Shaping a minibinder for the splicing factor PWI

The target is the splicing factor PWI from Botryosphaeriaceae, and the sequence used here may be a single domain of the protein.

Target sequence: MKLLKSTKFPPEFEEKVDTTKVQMDIMKKWIATKIQQILENDDDMVVDFVYNLLDGERYPDPKKLQIALGGFLHEDAPRFVKEFWSLCLSAQSNKDTLGVPRELLEMKKDEMKQDKVRRIHPV

Starting design: QSERRIERIIEYLIRLIIARRRGRPNEGIDMMLAFLMKKLEKSIRAARRSGSGASRAEIEIAEELLRILQRLLRQ

Co-folded model of the target and the binder:
């Protein structure tokens, strides 16, 4: 069996994420968007599965998450979990963002700029 | 929409069981099966309490499918 050689994890997976320092509601929205993008549909079953793996876990295990998602995200599972983990680490280290990853704040600012440029209806 | 949710869960469970039988053992598929079966049980219980949404026949079919799936996964 080649599982040990084929299961290579990024070094950042050794760093702990304390979910009480991360706005997990924000992360869940990112998870839903990213998984639906990867699967090219709006299926929420895999999204709900990920939420279940995270719920009740103060210190989630990113290696377990990647292994669990391999059967659904296949080649995209390592990239998804690496990006998720990097965002969580960014969020917990940033006192100025109150547990929101800076990367997601920049995306939200861009969306707001697009809405202002389109400024059509105040309602 | 509880009846539509129960149907979606069942459809997904069937796809996963077919995938499990055709493919190599996969820990993620087994974990997802266990999760969705628990979710189905909770959805059935909620539908019975509400008295609206899913019909009684749909609930009984979902309960029987859950029992069948539980037996199949013990194999």
């Amino acid at each position: 069996m080649k599982l040990l050689k084929s299961t290579k994890f990024p070094p950042e997976f050794e760093e702990k994420v304390d979910t009480t320092k991360v706005q997990m509601d924000i992360m869940k929205k990112w998870i839903a968007t990213k998984i639906q993008q990867i699967l090219e549909n709006d299926d929420d079953m895999v999204v709900d599965f990920v939420y279940n793996l995270l719920d009740g876990e103060r210190y989630p295990d990113p290696k377990k998450l990647q292994i669990a998602l391999g059967g659904f995200l296949h080649e995209d599972a390592p990239r998804f979990v690496k990006e998720f983990w990097s965002l969580c680490l960014s969020a917990q280290s940033n006192k100025d963002t109150l547990g929101v990853p800076r990367e997601l704040l920049e995306m939200k600012k861009d969306e707001m700029k697009q809405d202002k440029v389109r400024r059509i209806h105040p309602v | 929409q509880s009846e539509r949710r129960i149907e979606r869960i069942i459809e997904y469970l069937i796809r996963l069981i077919i995938a499990r039988r055709r493919g190599r053992p996969n820990e993620g598929i087994d974990m997802m099966l266990a999760f969705l079966m628990k979710k189905l049980e909770k959805s059935i219980r909620a539908a019975r309490r509400s008295g609206s949404g899913a019909s009684r026949a749909e609930i009984e079919i979902a309960e029987e499918l859950l029992r069948i799936l539980q037996r199949l996964l013990r194999q």

The starting design is a 75-residue minibinder with three helices, and the model cannot place it on the target with any confidence. All structures here are computed, and every reported effect on binding comes from a calculated interface score rather than an experiment. Each step applies one or more mutations to the running best and compares the result with it. Mutations are always in the binder, and target residues are marked as such.

Step 1. Y12F, M32R, L36E and K39P together are inferior to the starting design by the score. Neither version has a reliable position on the target, so there are no contacts to compare. The set removes a hydroxyl from helix 1, trades two hydrophobic side chains in helix 2 for charged ones, and puts a proline in that same helix. Proline tends to disrupt the middle of a helix, but the loss cannot be assigned to any one mutation. The starting design remains the running best.

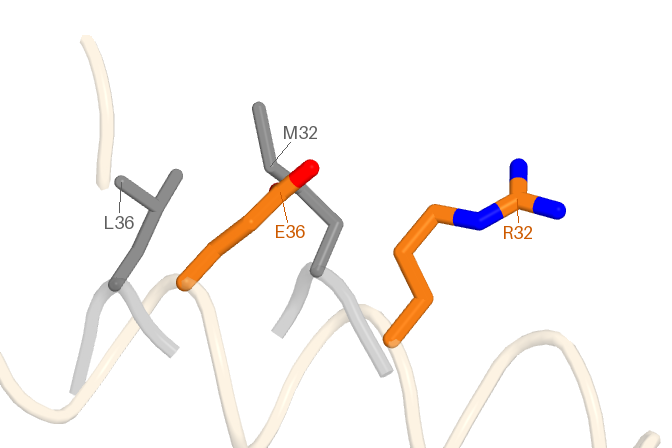
M32R and L36E, with the old binder laid onto the new pose, old side chains in gray and new ones in orange; target residues would be blue, but none is near enough to be drawn. Throughout, dashed lines are the polar contacts of just the one model drawn; the text goes by what most predictions agree on, which may be fewer bonds.

Step 2. With L16I, N26I, F35Y and K39H, the design underperforms in silico. These mutations branch a side chain in helix 1, make a loop residue hydrophobic, and alter an aromatic ring and a positive charge in helix 2. The binder's placement is still uncertain, so contacts cannot explain the drop. All four are discarded.

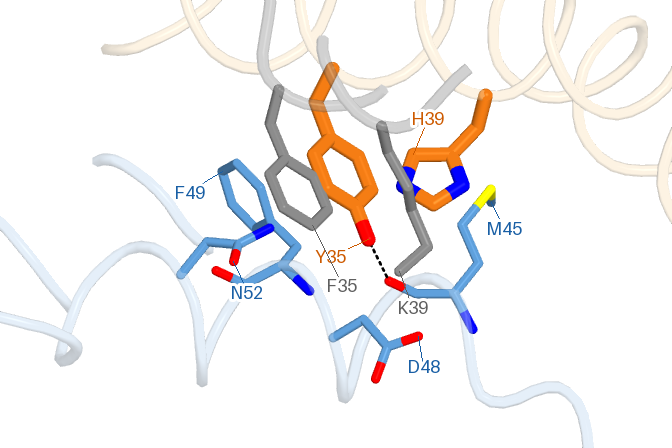
F35Y and K39H, shown with target M45, D48, F49 and N52.

Step 3. Y12I, on its own, is expected to hurt binding. It replaces an aromatic side chain in helix 1 with a smaller, branched hydrophobic one, and the model still finds no dependable way to dock the binder. A purely greasy side chain may not be what this position needs. The starting design stands.

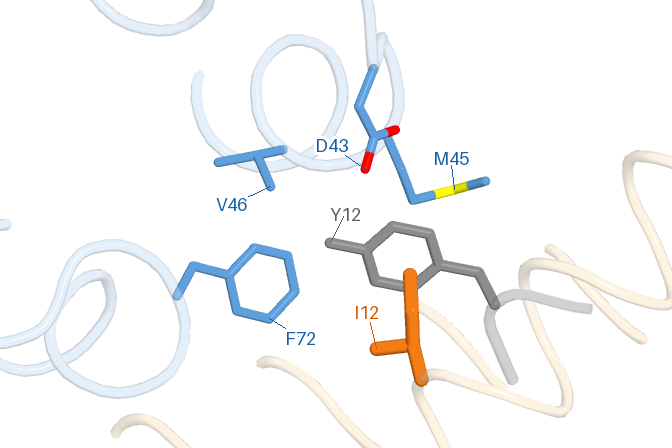
Y12I, with target D43, M45, V46 and F72 nearby.

Step 4. Y12R makes the design more likely to bind, by the model. Where the tyrosine version had no settled placement, R12 forms a salt bridge with target D43 and rests against target M45. Arginine suits an acid beside a hydrophobic residue, because its charged tip can pair with the carboxylate while its long stem lies along the methionine. Neither tyrosine nor isoleucine can offer that charge, which probably explains the difference. Y12R is carried into the new running best.

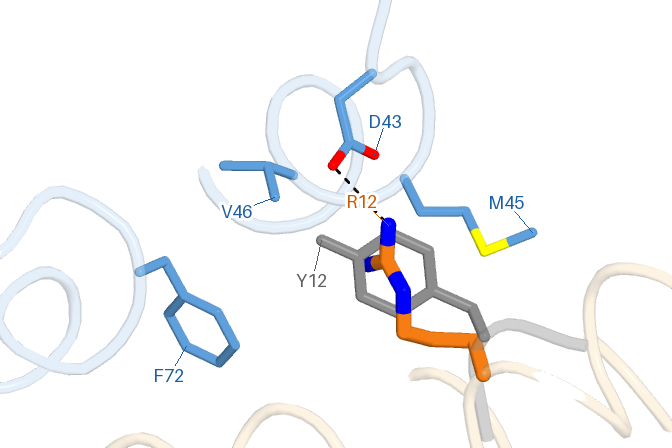
Y12R alongside target D43, M45, V46 and F72.

Step 5. M32F outperforms the running best in silico. In helix 2, M32 already lies against target M45, V46, F49 and F72, and F32 meets the same hydrophobic group. The gain is therefore likely to come from a better fit: a broad, rigid ring may fill this patch more fully than a flexible methionine, and it can pack with the target's own phenylalanines. Binder L16 loses its contact with target F72, yet the overall result is favorable and M32F is kept.

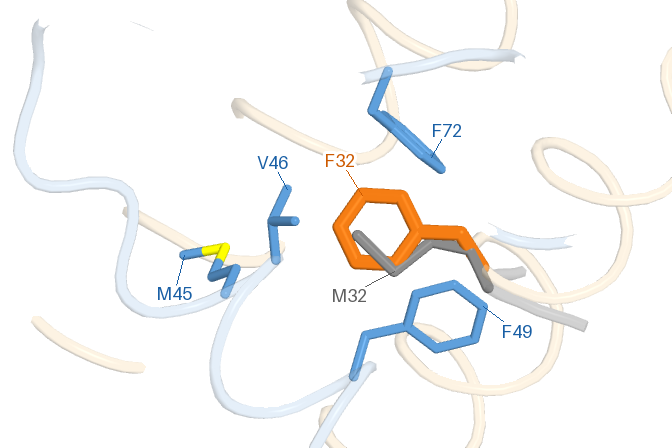
M32F among target M45, V46, F49 and F72.

Step 6. G23E leaves the score essentially unchanged. The glycine sits in the loop between helices 1 and 2 with no lasting hold on the target, and the glutamate only grazes target H74. Elsewhere, binder I9 gains packing against target M45, binder R12 against target D43, and binder I29 against target G71. These additions bring no clear benefit, a reminder that more contacts need not mean a better predicted interface. The running best keeps its glycine.

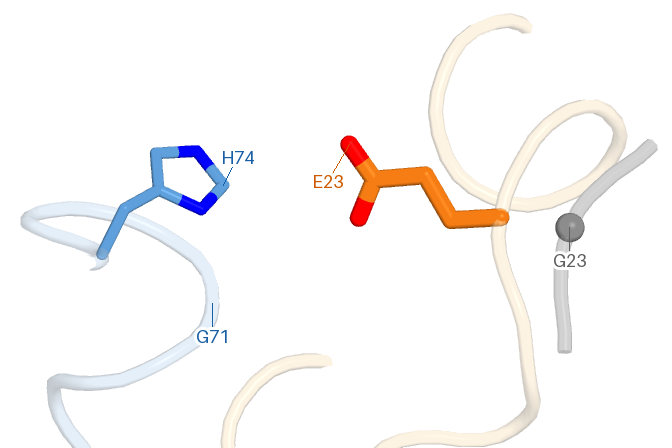
G23E, drawn with target G71 and H74.

Step 7. Pairing R8H with G28P gives a design that is far inferior by the score, and the model no longer knows where to put it. In helix 1, R8 had formed a salt bridge with target D44 and leaned on target M45. Histidine is shorter and mostly uncharged at neutral pH, so it is a poor substitute in that role. G28, early in helix 2, had lightly brushed target F49, I67, A68 and F72, where a proline ring might crowd the surface. Either mutation or both could be responsible, and neither is retained.

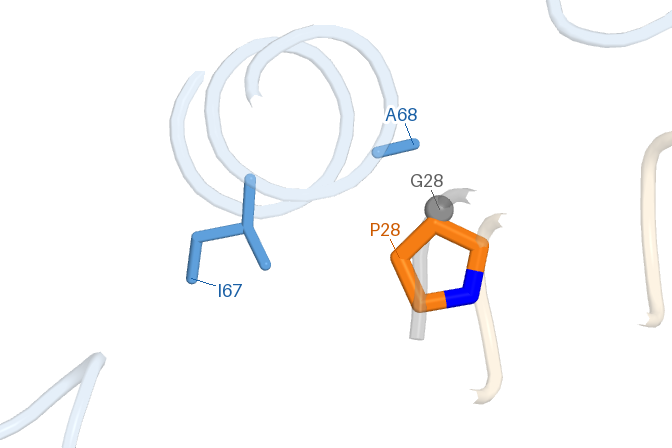
G28P next to target I67 and A68.

Step 8. R24G and A34R are together expected to hurt. Neither the loop position 24 nor the helix 2 position 34 keeps steady contact with the target, before or after. Binder I9 and R12 even gain packing against target M45 and D43, respectively, so the contacts do not account for the decline. A more flexible loop is one possible cost, but this pair cannot establish it. The running best is unchanged.

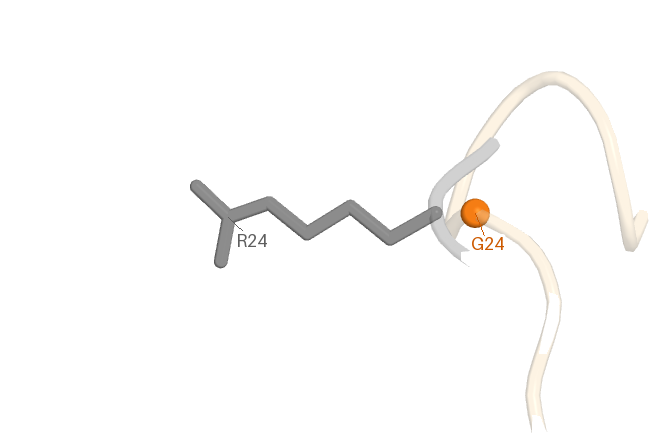
R24G, with no target residue close enough to show.

Step 9. The combination I9W, N26H, G28V and F35S underperforms badly in silico. The binder loses its well-defined placement. Before the change, I9 just reached target M45, N26 skimmed target G71, and G28 lay close to the target's hydrophobic surface. F35 had the firmest role, lying against target D48, F49 and N52, and serine is too small to cover that area. Tryptophan and valine also add bulk where there may be little room. This is the second large loss involving G28, though both times it changes in company. The whole set is dropped.

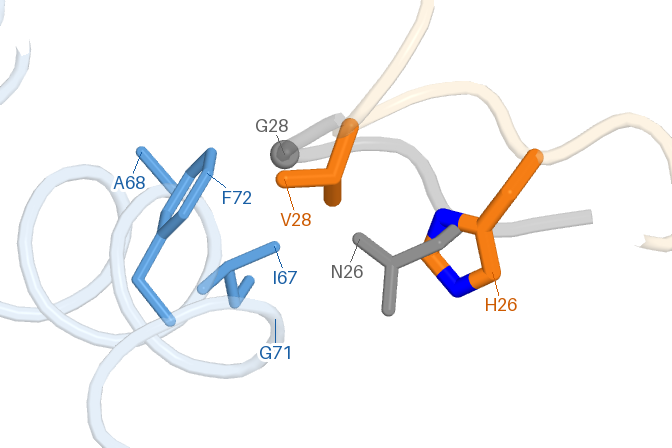
G28V and N26H, with the variant laid onto the earlier design's pose beside target I67, A68, G71 and F72.

Step 10. F32A makes binding far less likely, by the model. Cutting the ring back to a methyl group removes the side chain that spans target M45, V46, F49 and F72, and the binder can no longer be docked with confidence. Because this is a single mutation, it is strong evidence that position 32 anchors the predicted interface. Phenylalanine beats methionine, and alanine falls far short, which suggests that the patch needs a large hydrophobic side chain to fill it. F32 stays.

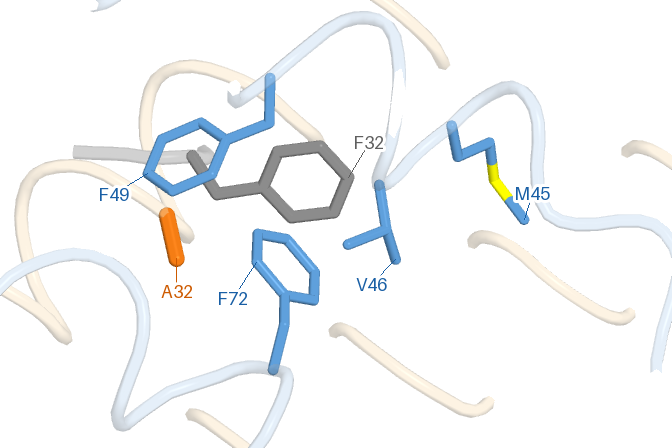
F32A facing target M45, V46, F49 and F72.

Step 11. I29K is superior by the score. In helix 2, I29 packs against target F72, while K29 keeps that contact and also reaches target G71. No salt bridge appears. Lysine's long hydrocarbon stem may be lying across the edge of the hydrophobic patch while its charged end stays in water, something isoleucine cannot do. The added contact may not be the whole story, since I29 also reached target G71 in step 6 without a clear gain. I29K joins the running best.

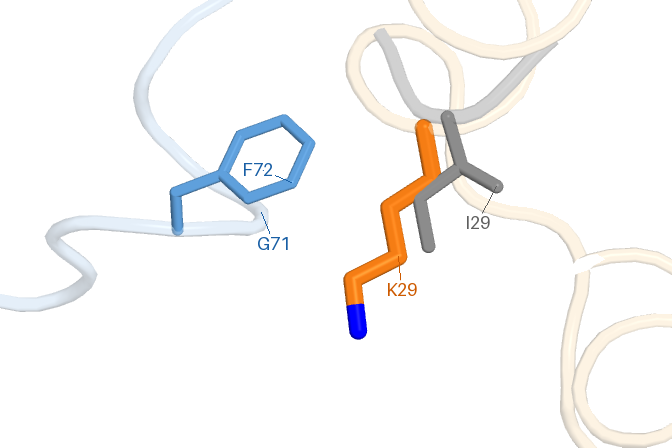
I29K beside target G71 and F72.

Step 12. G23E, E27P, E58A and L66I are, as a group, expected to help. Only position 27 has a steady contact, resting on target I67 both as glutamate and as proline. It sits at the start of helix 2, where proline is generally well tolerated and can stiffen the backbone, and a nonpolar ring is a plausible partner for isoleucine. The loop position 23 and the helix 3 positions 58 and 66 make no lasting contact. G23E alone made little difference in step 6, but no variant separates the other three, so the credit remains shared. All four are carried forward.

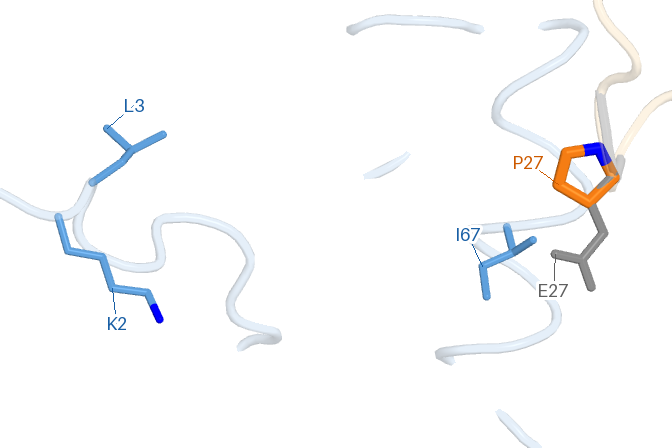
E27P, shown with target K2, L3 and I67.

Step 13. S2L with I18A leaves the design less likely to bind, by the model. Both positions are in helix 1, and neither engages the target in either version, so the interface contacts offer no explanation. Shrinking I18 could weaken the binder's own packing, and S2L could disturb the start of the helix, but these are guesses. The running best holds.

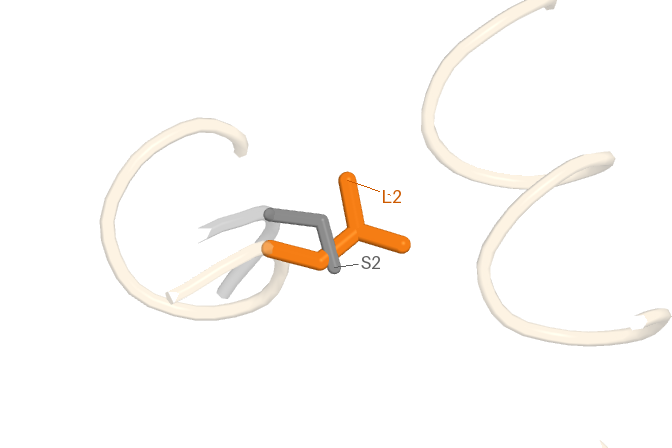
S2L, with no target residue within drawing distance.

Step 14. M31V is inferior by the score, and by a wide margin. From helix 2, M31 stretches across target F49, K64 and A68, whereas the shorter valine reaches only F49. Binder P27 also loses its contact with target I67. The position appears to need the reach of a long, unbranched side chain, and valine's lower preference for helices may add to the cost. M31 is retained.

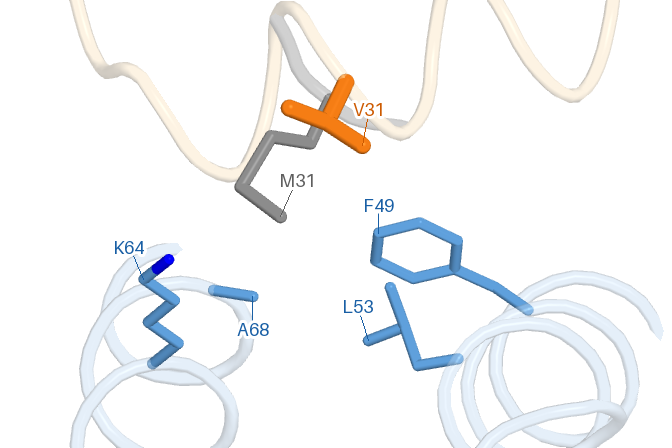
M31V with target F49, L53, K64 and A68.

Step 15. N26W and M31F together underperform severely in silico. The model loses its confidence in where the binder sits. N26 had only a glancing contact with target G71 from the loop, while M31 lay against target F49, K64 and A68. A rigid ring may not follow the surface that the flexible methionine fits, even though the same substitution is favorable at neighboring position 32. The bulky tryptophan could equally be at fault. Both mutations are set aside.

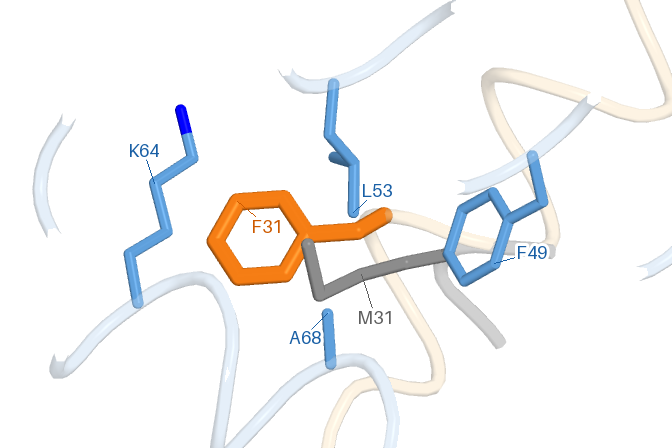
M31F with target F49, L53, K64 and A68.

Step 16. E11A and I14Q give a design that outperforms the running best in silico. Neither helix 1 position has a steady target contact before or after, so any benefit is probably indirect. Removing a negative charge next to R12 might ease the approach to the target's acidic residues, and both alanine and glutamine sit comfortably in helices. The two effects cannot be separated, and both mutations are kept.

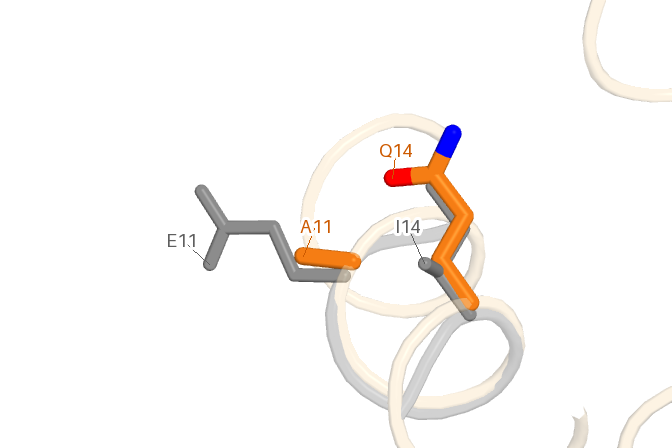
E11A and I14Q, with no target residue near enough to appear.

The design from step 16 is the best overall. It is far superior to the starting design by the score and has a confidently predicted interface. It carries E11A, Y12R, I14Q, G23E, E27P, I29K, M32F, E58A and L66I.

Final design: QSERRIERIIARLQRLIIARRRERPNPGKDMFLAFLMKKLEKSIRAARRSGSGASRAAIEIAEELIRILQRLLRQ

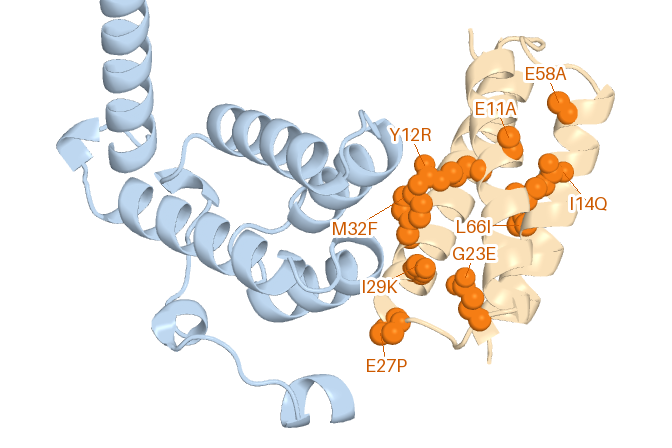
The whole final complex, with the target in pale blue, the binder in pale orange, and the side chains that differ from the start as orange spheres.

For this target, the predictions favor a binder that covers a hydrophobic patch with helix 2 and pairs positive charges with the acids along its edge. The center is a large aromatic side chain at binder position 32, set against target M45, V46, F49 and F72. Beside it, a long, flexible methionine at 31 lies on target F49 and A68, and a phenylalanine at 35 covers target D48, F49 and N52. At the margin, binder P27 rests on target I67 and binder K29 on target G71.

The modelled salt bridges join binder R12 to target D43, binder R8 to target D44, and binder K39 to target D48, with both arginines also leaning on target M45. Single mutations directly support the choices at positions 12, 29, 31 and 32. The case for positions 8, 27, 35 and 39 rests on contacts and grouped mutations.

The predictions argue against shortening the side chains at 31 or 32, and against a purely hydrophobic residue at 12. More tentatively, they favor keeping the charge at 8, the ring at 35 and the glycine at 28, and avoiding bulky replacements at 26. Positions away from the interface also deserve care, since changing them can move predicted binding in either direction.